# Reworking a two-helix minibinder against a Sel1 repeat protein

Target, a Sel1 repeat family protein from Flavobacterium (possibly one domain of it): MTLVPKSKNMEHIDHDELKAVISNDAFDKYTNEQLFSDTKYYFESMKSAPFFGEETLGIYVDIYKKLGEKGYSPALYELGLLYYNGEFWLPSDYALSLNYHQKAAALGNADAMFELYVYYATGIGTEIDSETATDWNLKAANAGSDRACYNMGTFYATGNNMPQDMEKAVNWYDKASQLGNVRATETLGLMYRYGEGVPQDEAKADTYEKLENEQREAFLRRMDEM

Starting design, an 86-residue minibinder: MNPPLLHQYDGAFINLRRWQRYLRPTKYGWAELMELKEEAEASGDEEKQKEYEEVKKNFLSRREYMIQKVAELEVAVKEFEEELKK

A model of the two together, with the target as the first chain:
């Protein structure tokens, strides 16, 4: 007789168990990744259901706060987004959003570093400070933010806050493209199609156009799954 | 191009797509509400009827909020698009 272990797809921690994790302080029962993913799955899938309520939001916030206390920066990043965007029962709070993203950035979260760029560049939740914004964009780019890498490409391509340098622009756009940034991929395709800042190269242009289409399809799938 | 404005536009667009997805009714969400209604009616239990009405009110109120949020984001996206053309 051969015993074959059953392969489990994601076993979702249900609503009552998430409540029990909080009330019993049983966070070590699950990995941080599992708590993060299953709490988000529950929260997102319940938004269209009749039973989504303030308690559902409260569980989401309580779990993610605890994960942040344990140093799990993706939860801090998501809390920052929650307070930036707002929710039914939860008005936007840009100062709190900034605070969560500062904590996540201090833990090395590249997407949070990019949000700090946006806050200081636009004055949302703080005073405009273009020098601090530029510094955070560079930190985010070096940490692997595709959006920050795209910005670096644009800064060099236009000469914004630095001397124009099309070679550096291409290098930063290529890094952003490799990280999945559709705008960078589209930009590189156009640059090679028309010889803008690089020698014209139709084969490279075709390659970037194919990649751009793949990236757009992947993005739309992710947005539909969220 | 104005890099902060571009990222504000992208953020508004992503948020619009997210709230549109939340609004997408699934037959299971409405079916769950219908099941609760039928259970309350069949029971004759005044507390189950009250529970149904509270759940229904919350569900419809949340959908109204989401409809308004989508409308606001549609305006914001359009306004950012116009600013980016300048």
């Amino acid at each position: 007789m051969t015993l074959v272990p059953k392969s489990k797809n994601m076993e979702h921690i249900d609503h009552d168990e998430l409540k029990a994790v909080i009330s019993n302080d049983a966070f070590d029962k699950y990995t941080n990744e599992q708590l993060f993913s299953d709490t988000k799955y529950y929260f997102e899938s319940m938004k269209s259901a009749p039973f989504f309520g303030e308690e559902t939001l409260g569980i989401y916030v309580d779990i993610y706060k605890k994960l942040g206390e344990k140093g799990y920066s993706p939860a801090l990043y998501e809390l920052g987004l929650l307070y930036y965007n707002g929710e039914f029962w939860l008005p936007s709070d840009y100062a709190l959003s900034l605070n969560y993203h500062q904590k996540a950035a201090a833990l090395g979260n590249a997407d949070a570093m990019f949000e700090l760029y946006v806050y200081y560049a636009t004055g949302i939740g703080t005073e405009i400070d273009s020098e601090t914004a530029t510094d955070w964009n560079l930190k985010a780019a070096n940490a692997g933010s595709d959006r920050a890498c795209y910005n670096m490409g644009t800064f060099y391509a236009t000469g914004n806050n630095m001397p124009q340098d099309m070679e550096k622009a291409v290098n930063w756009y290529d890094k952003a493209s490799q990280l999945g940034n559709v705008r960078a991929t589209e930009t590189l395709g156009l640059m090679y199609r028309y010889g803008e800042g690089v020698p014209q190269d139709e084969a490279k242009a075709d390659t970037y156009e194919k990649l751009e289409n793949e990236q757009r399809e992947a993005f739309l799938r992710r947005m539909d799954e969220m | 191009m104005n890099p902060p404005l571009l990222h504000q536009y992208d953020g508004a667009f992503i948020n619009l797509r997210r709230w549109q997805r939340y609004l997408r009714p699934t037959k299971y969400g409405w079916a769950e509400l219908m099941e609760l209604k039928e259970e309350a009616e069949a029971s004759g239990d005044e507390e189950k009827q009250k529970e149904y009405e509270e759940v229904k009110k919350n569900f419809l109120s949340r959908r109204e909020y989401m409809i308004q949020k989508v409308a606001e984001l549609e305006v914001a996206v359009k306004e950012f698009e116009e600013e980016l053309k300048k």

## The site and the starting interface

Sel1 repeats are built from pairs of helices, and the site here combined helix faces with two loops. In the starting design, helix 1 of the binder ran across most of it. Its first residues met target helices around Phe114, Asn151, Phe155 and Arg183. Its middle lay near target Asn85, Met223 and Asp224, and its far end reached Pro50 and Phe51. Helix 2 covered the loop from Lys47 to Phe52 and a second loop at Glu87, Phe88 and Trp89.

The structures and the outcomes below are computed, not measured: they are plausible predictions from a structural model, and none has been verified. Each mutant was compared with the template, meaning the best design up to that point, which at first was the starting design.

## The Pro50 loop and the Asp224 helix

The first mutant carried F59L, on helix 2 of the binder. It was predicted to bind worse, so the template stayed as it was. Phe59 had rested against target Ala49 and Pro50, whereas Leu59 kept only Pro50. Binder Tyr22 also lost its packing against target Glu44. The likely reason is size: leucine is smaller than phenylalanine and lacks its flat aromatic ring, so it covered less of the loop.

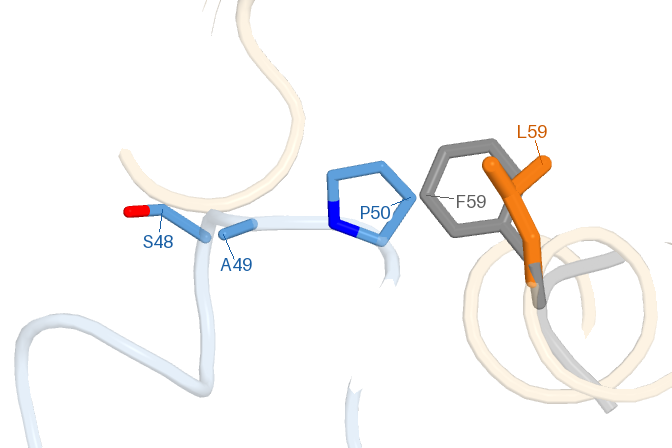
Close-up of F59L near target Ser48, Ala49 and Pro50, with the old side chain in gray, the new one in orange and the target's residues in blue. Only one of the repeated predictions is pictured each time, with dashes for its possible hydrogen bonds; the text follows the consensus of the predictions, so the two can differ.

R17Y changed the middle of helix 1. Predicted affinity was about the same, and the template was kept. Arg17 had paired with target Asp224 in a salt bridge while lying against Met223. Tyr17 still lay against Met223 and made a hydrogen bond to Asp224. A polar aromatic residue probably made up for the lost charge pair, even though binder Arg21 gave up its hydrogen bond to the backbone of Met223.

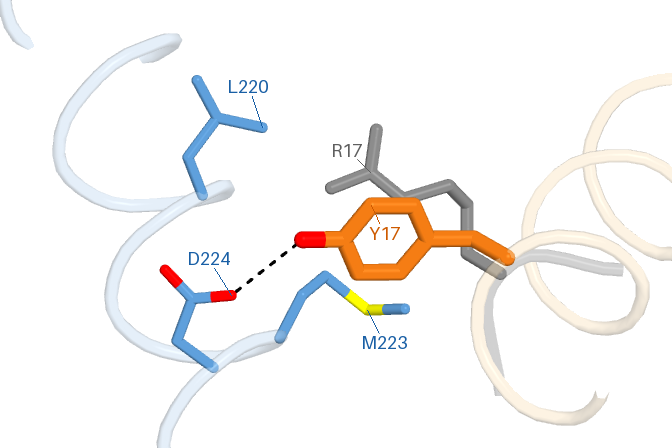
Close-up of R17Y with target Leu220, Met223 and Asp224.

The next mutant, D10G/E32M, altered both ends of helix 1. It was predicted to bind far worse and was not carried forward. In the template, Asp10 formed a salt bridge with target Arg183, and Glu32 lay against Pro50 and Phe51. The model did not place this mutant reliably on the target, so there were no new contacts to compare. Glycine has no side chain with which to pair with Arg183, which may have contributed, but the two substitutions cannot be separated.

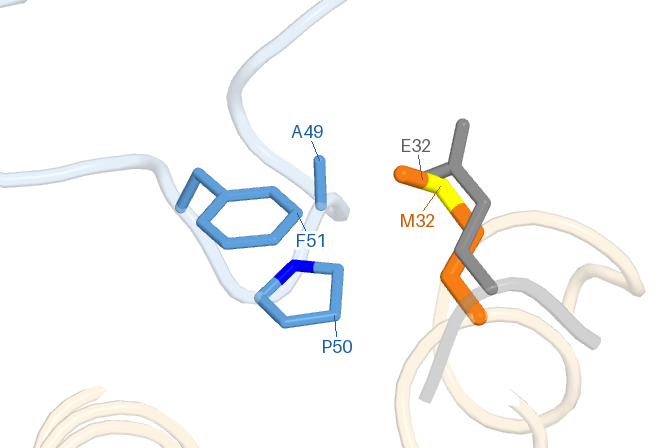
Close-up of E32M, one of the two substitutions in this mutant, with target Ala49, Pro50 and Phe51.

E64Q, on helix 2, left predicted affinity about the same, and the template did not change. Neither Glu64 nor Gln64 held a lasting contact with the target. Two contacts elsewhere disappeared: binder Trp19 against target Glu87, and one of Arg62's hydrogen bonds, to the backbone of Pro50. Removing a charge that faces away from the target would be expected to matter little.

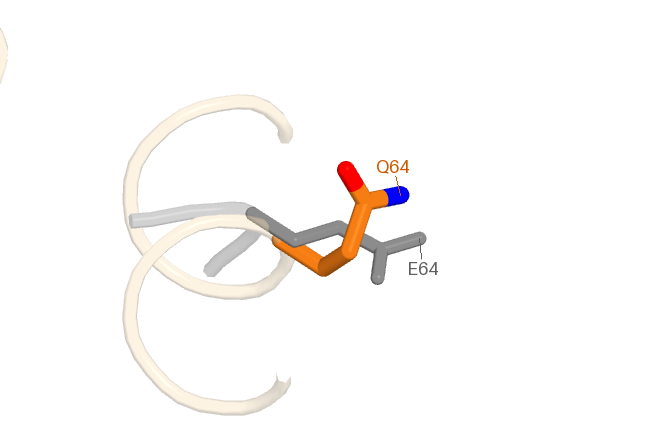
Close-up of E64Q, with no target residue close enough to be drawn.

R17A/R62F joined a change in the middle of helix 1 to one on helix 2. It was predicted to bind worse, and the template remained in place. Ala17 lost the salt bridge to target Asp224 and only grazed Met223. Arg62 had been the busiest residue on helix 2. Its side chain made hydrogen bonds to the backbone of target Lys47, Ala49, Pro50 and Phe52, and it lay against Phe52, Phe88 and Trp89. Phe62 kept Phe88 and Trp89 and touched Lys47, but its side chain cannot form those hydrogen bonds. That loss is a likely contributor, although neither substitution was isolated here.

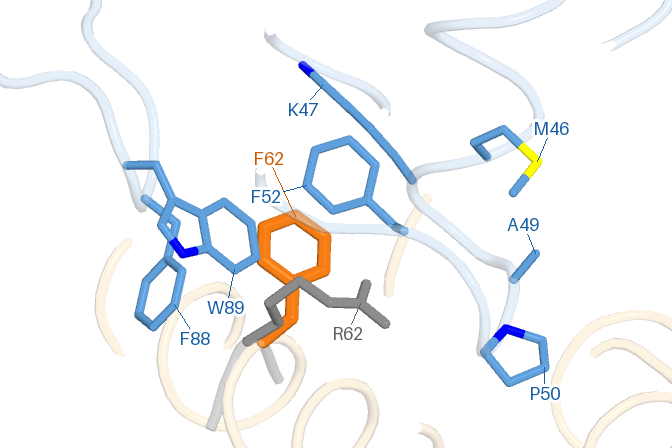
Close-up of R62F, one of the two substitutions in this mutant, with target Lys47, Pro50, Phe52, Phe88 and Trp89 among the residues drawn.

## The Phe114 and Asn151 helices, and the Phe88 loop

H7D/Q8L sat near the start of helix 1. Predicted affinity hardly moved, and the template was retained. His7 had touched target Phe114 and made a hydrogen bond to Asn151. Asp7 preserved both contacts and added a hydrogen bond to Tyr117. Gln8 had only skimmed Thr122 and Ile124, while Leu8 settled against Thr122. Small losses elsewhere, including binder Ile14 against target Met223, may have offset these gains.

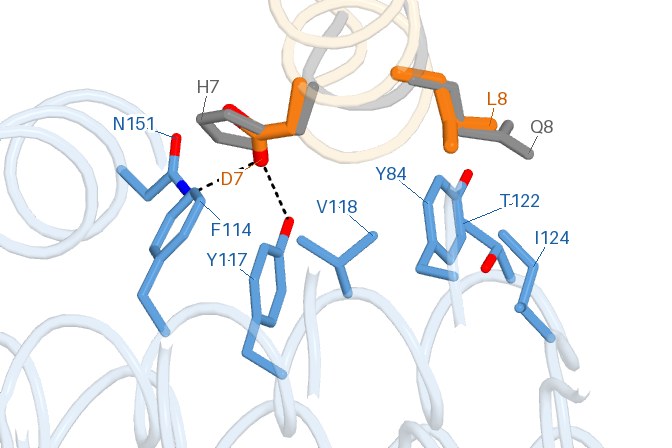
Close-up of H7D and Q8L with target Phe114, Tyr117, Thr122 and Asn151 among the residues drawn.

R21E/Y22F changed two neighbors in the middle of helix 1. The mutant was predicted to bind worse, and the template stood. Arg21 had made hydrogen bonds to the backbone of target Met223 and Met226; Glu21 instead sat close to Asp224, which carries the same negative charge. Tyr22 had made a hydrogen bond to target Glu44, and its own backbone made another to Ser48. Phe22 kept only its packing against Lys47. Repulsion between the two acids is a reasonable partial explanation, but the loss of tyrosine's hydroxyl came in the same mutant.

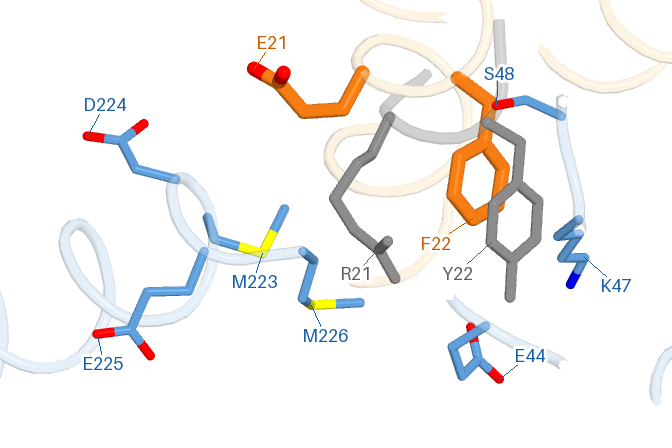
Close-up of R21E and Y22F with target Glu44, Lys47, Ser48, Asp224 and Met226 among the residues drawn.

R62E tested position 62 alone. Predicted affinity was lower, and the template was unchanged. Glu62 still lay against target Phe52 and Trp89, but it lost Phe88 and every hydrogen bond that Arg62 had made to the loop backbone. Binder Asn58 also lost its hydrogen bond to the backbone of Phe52. Glutamate is shorter than arginine and opposite in charge, and it did not replace arginine's grip on the loop.

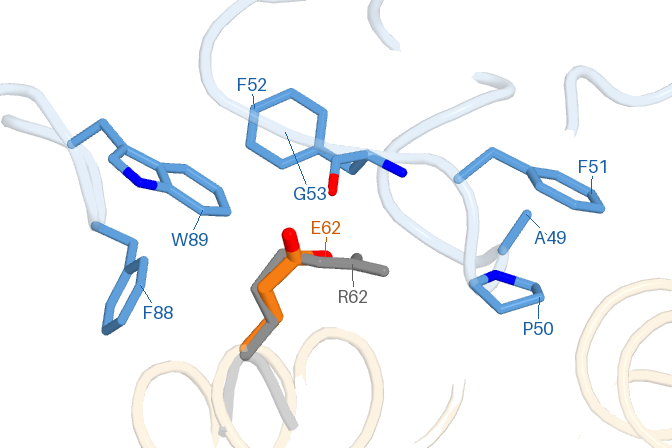
Close-up of R62E with target Pro50, Phe52, Phe88 and Trp89 among the residues drawn.

## The Met226 edge and the Arg183 end

R18E/E32R reversed two charges on helix 1. It came out about level with the template, which was therefore kept. Arg18 had made only light contact with target Asn85, Met223 and Met226, and Glu18 still brushed the two methionines. Arg32 lay against Pro50 but no longer reached Phe51, while binder Leu36 gained contact with Pro50. Binder Tyr22 lost its contacts with target Glu44. At position 32, the packing against Pro50 seems not to depend on the sign of the charge.

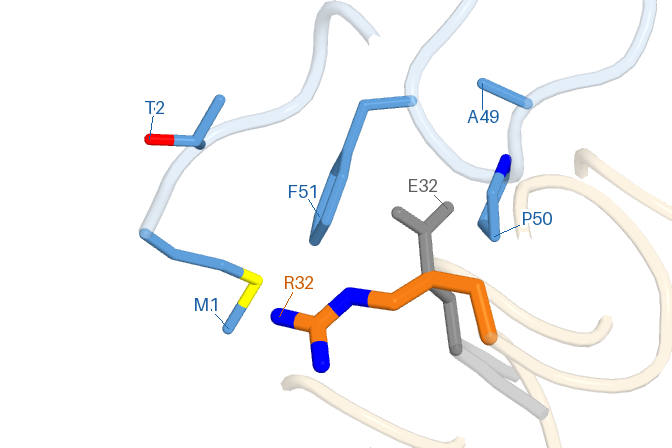
Close-up of E32R, one of the two substitutions in this mutant, with target Ala49, Pro50 and Phe51 among the residues drawn.

L6R, near the start of helix 1, was predicted to bind worse, and the template was not replaced. Leu6 had rested against target Arg183. Arg6 stayed in the same place, which put two positive charges close together. That repulsion is the probable cause, though binder Trp19 also lost its contact with target Glu87.

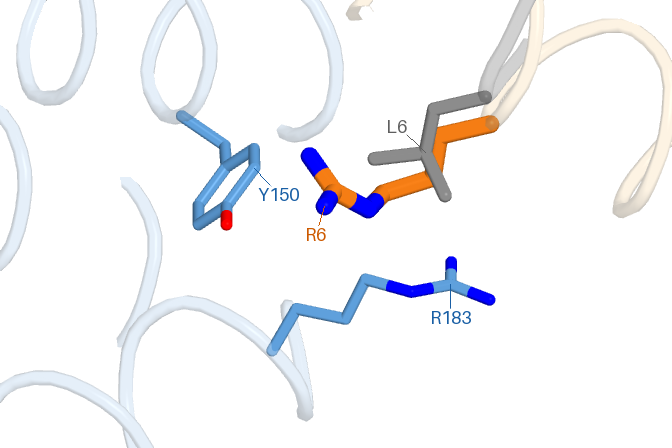
Close-up of L6R with target Tyr150 and Arg183.

P4M/R21P combined the start of helix 1 with its middle. Predicted affinity fell, and the template carried on. Met4 exchanged Pro4's contact with target Ala121 for contacts with Tyr117, Val118 and Thr122. Pro21, in contrast, touched nothing on the target, and Arg21's hydrogen bonds to the backbone of Met223 and Met226 were gone. Binder Asn15 and Tyr22 also lost their hydrogen bonds to target Asn85 and Glu44. Proline is a poor fit for the middle of a helix, which may explain the drop, but P4M was not tested separately.

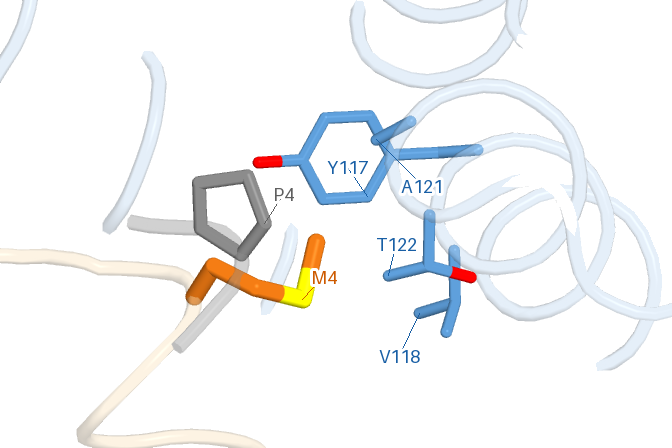
Close-up of P4M, one of the two substitutions in this mutant, with target Tyr117, Val118, Ala121 and Thr122.

## The Phe52 backbone and the Pro50 contact

F59I/R62F changed two helix 2 residues that both faced the Lys47 to Phe52 loop. It was predicted to bind far worse, so the template was left alone. The model gave no dependable placement, and the new contacts are unknown. What the template had at stake was Phe59's packing against target Ala49 and Pro50, and Arg62's hydrogen bonds to the loop backbone. Isoleucine is smaller than phenylalanine, and phenylalanine at 62 cannot make those side-chain hydrogen bonds, so losses at both positions may have added up.

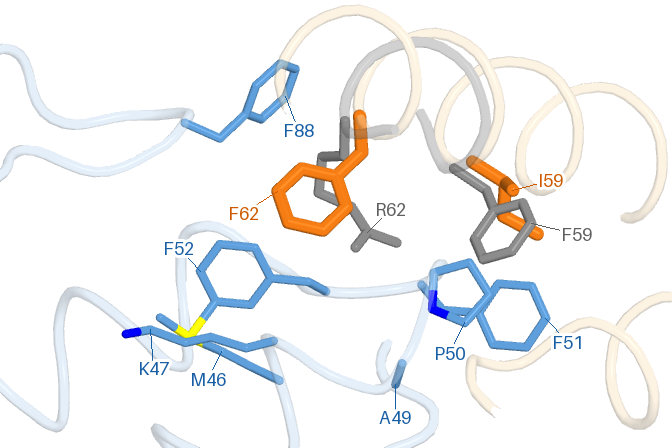
Close-up of F59I and R62F with target Ala49, Pro50, Phe52 and Phe88 among the residues drawn.

E32R/R62N was predicted to bind better and became the new template. Asn62 touched less of the target than Arg62 had, keeping a side-chain hydrogen bond to the backbone of Phe52 and packing against Phe88. Arg32 again lay against Pro50. Elsewhere, binder Arg24 formed a salt bridge with target Asp224, and Thr26 made a hydrogen bond to Ser48, while Phe59 lost Ala49. Asparagine is compact, polar and uncharged, which may suit this stretch of backbone. Still, the pair was tested together, and the contacts at 62 alone do not account for the gain.

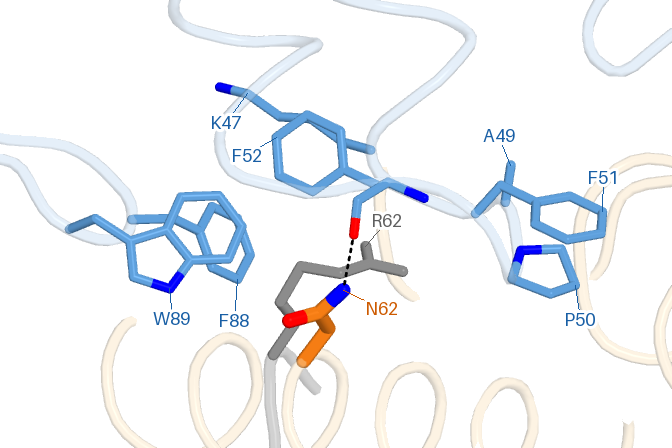
Close-up of R62N, one of the two substitutions in this mutant, with target Pro50, Phe52, Phe88 and Trp89 among the residues drawn.

L33Y/M66F, built on that new template, changed one residue on each helix. It was predicted to bind far worse and was dropped. Leu33 had lain against target Pro50, which Tyr33 only grazed. Phe66 kept Met66's contact with Phe88, but binder Trp19 lost its own contact with Phe88, and the salt bridge from Arg24 to target Asp224 vanished. Tyrosine is bulkier and more polar than leucine and may fit poorly beside Pro50, but M66F could also have contributed.

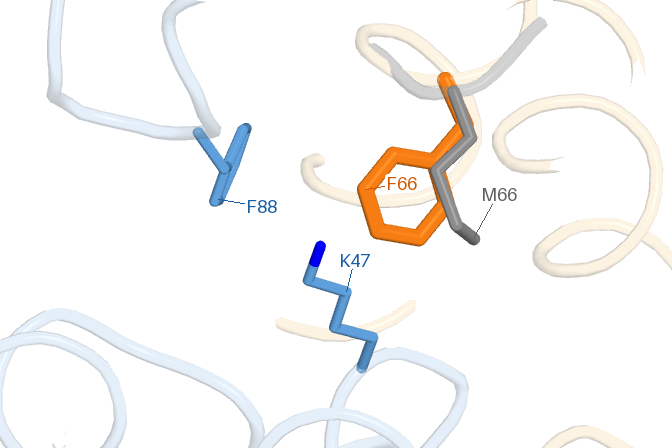
Close-up of M66F, one of the two substitutions in this mutant, with target Lys47 and Phe88.

E35W/F59M was also predicted to bind far worse, and the template held. Neither Glu35 nor Trp35 engaged the target steadily, and Met59 kept Phe59's contact with Pro50. The binder did lose Arg24's salt bridge to target Asp224 and Thr26's hydrogen bond to Ser48, and Arg32 shifted from Pro50 to Phe51. These changes do not fully explain so large a drop, and the two substitutions were not separated.

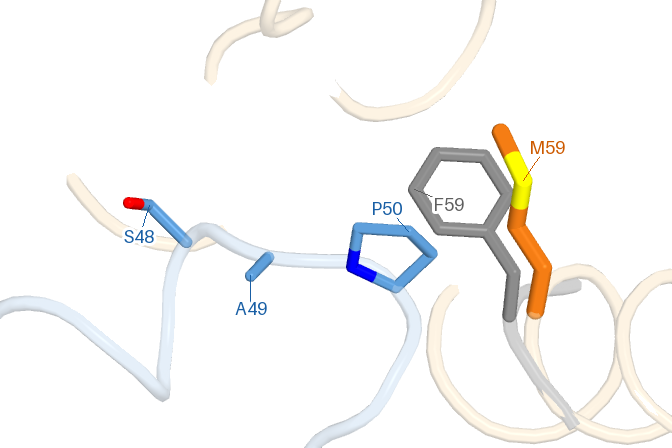
Close-up of F59M, one of the two substitutions in this mutant, with target Ser48, Ala49 and Pro50.

## The Phe155 end and the turn of helix 1 near Ser48

P3L, at the start of helix 1, was predicted to bind better and became the template. Pro3 had touched only target Phe155. Leu3 lay against Asn151, Thr154 and Phe155, at the cost of binder His7's packing against Arg147. Since this was a single substitution, the gain can be assigned to it. Leucine's longer, more flexible hydrophobic side chain probably covered more of this surface.

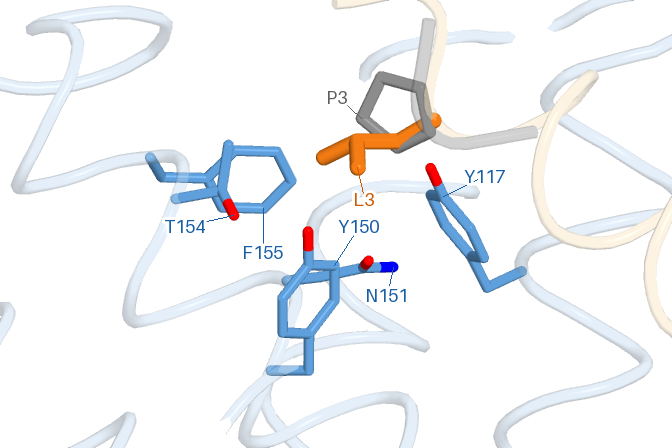
Close-up of P3L with target Tyr117, Tyr150, Asn151, Thr154 and Phe155.

P25G/R32E followed, returning position 32 to the glutamate of the starting design. Predicted affinity was higher again, and this mutant took over as the template. Pro25 had made no lasting contact, and Gly25 merely skimmed target Ser48. Glu32 rested against Pro50, as Arg32 had. Binder Asn15 regained its hydrogen bond to target Asn85, Trp19 reached Lys47, and the backbone of Tyr22 made a hydrogen bond to Ser48. In exchange, Ile14 lost Met223 and Arg21 lost its packing against Asp224. Glycine lacks proline's rigid ring and may have let helix 1 settle differently, but the contacts do not show which substitution mattered.

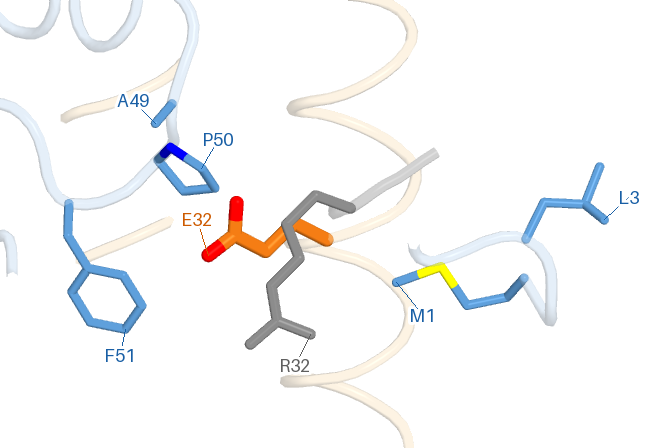
Close-up of R32E, one of the two substitutions in this mutant, with target Ala49, Pro50 and Phe51 among the residues drawn.

A31K, on helix 1, left predicted affinity about the same, and the template was not displaced. Neither Ala31 nor Lys31 had a lasting contact with the target, though binder Ile14 recovered its packing against Met223. A side chain pointing away from the target has little to gain or lose there, even when it adds a charge.

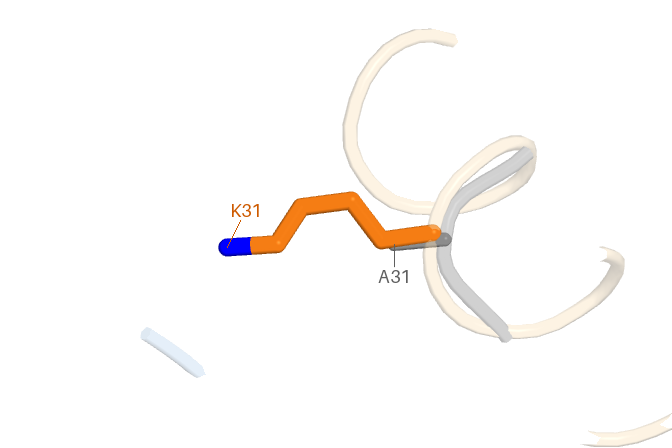
Close-up of A31K, with no target residue close enough to be drawn.

## The final interface

The best design overall was the P25G/R32E mutant. It differed from the starting design by P3L, P25G and R62N, and its predicted affinity was far higher.

Final design: MNLPLLHQYDGAFINLRRWQRYLRGTKYGWAELMELKEEAEASGDEEKQKEYEEVKKNFLSNREYMIQKVAELEVAVKEFEEELKK

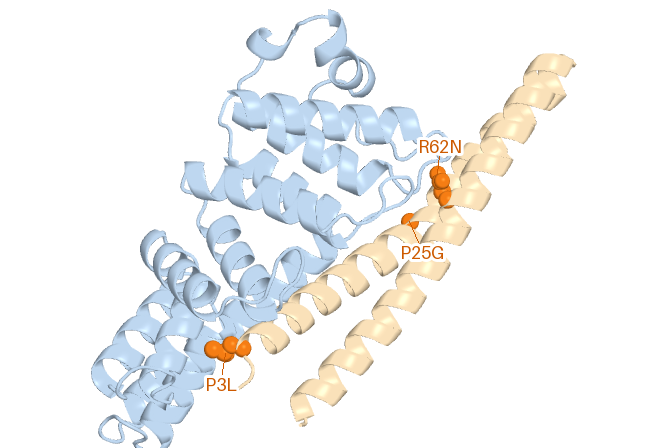
The whole final complex, with the target in pale blue, the binder in pale orange and the side chains that differ from the starting design as orange spheres.

In its modelled complex, Leu3 also touched target Tyr150, and Asp10 kept its salt bridge with Arg183. Arg18 and Arg21 both paired with Glu44, and Asn62 held the backbone of Phe52 while lying against Phe88 and Trp89.

## What this target wants from a binder

The predictions favor a hydrophobic start to helix 1. Leucine at position 3 is the clearest gain, because it was tested alone against the surface around Asn151, Thr154 and Phe155. Position 6 should stay uncharged or at least avoid a positive charge, since it sits beside target Arg183. Asp10 is worth keeping for its salt bridge to that same arginine, although its loss was tested only together with E32M.

In the middle of helix 1, Arg21 is the safer choice: both glutamate and proline there came with weaker predicted binding, each alongside another substitution. Tyr22 deserves similar, cautious protection for its hydrogen bond to Glu44. Position 17 accepted tyrosine in place of arginine, so an exact charge pair with Asp224 seems unnecessary.

Against the Pro50 loop, position 59 favors phenylalanine. Leucine alone was predicted to be worse, and isoleucine and methionine appeared only in pairs that fell much further. Position 62 needs a polar side chain that can hold the backbone of Phe52. Asparagine appeared in a better pair, glutamate alone was worse, and phenylalanine was in two pairs that lost ground. Leu33 and Met66 are best left alone until L33Y and M66F are separated.

Position 32 tolerated either charge in the company it was tested in, and the single changes at 31 and 64, which face away from the target, made little difference. Effort is better spent on the residues that touch the target, above all by avoiding like charges near Arg183 and Asp224 and the loss of hydrogen bonds to the loop backbone.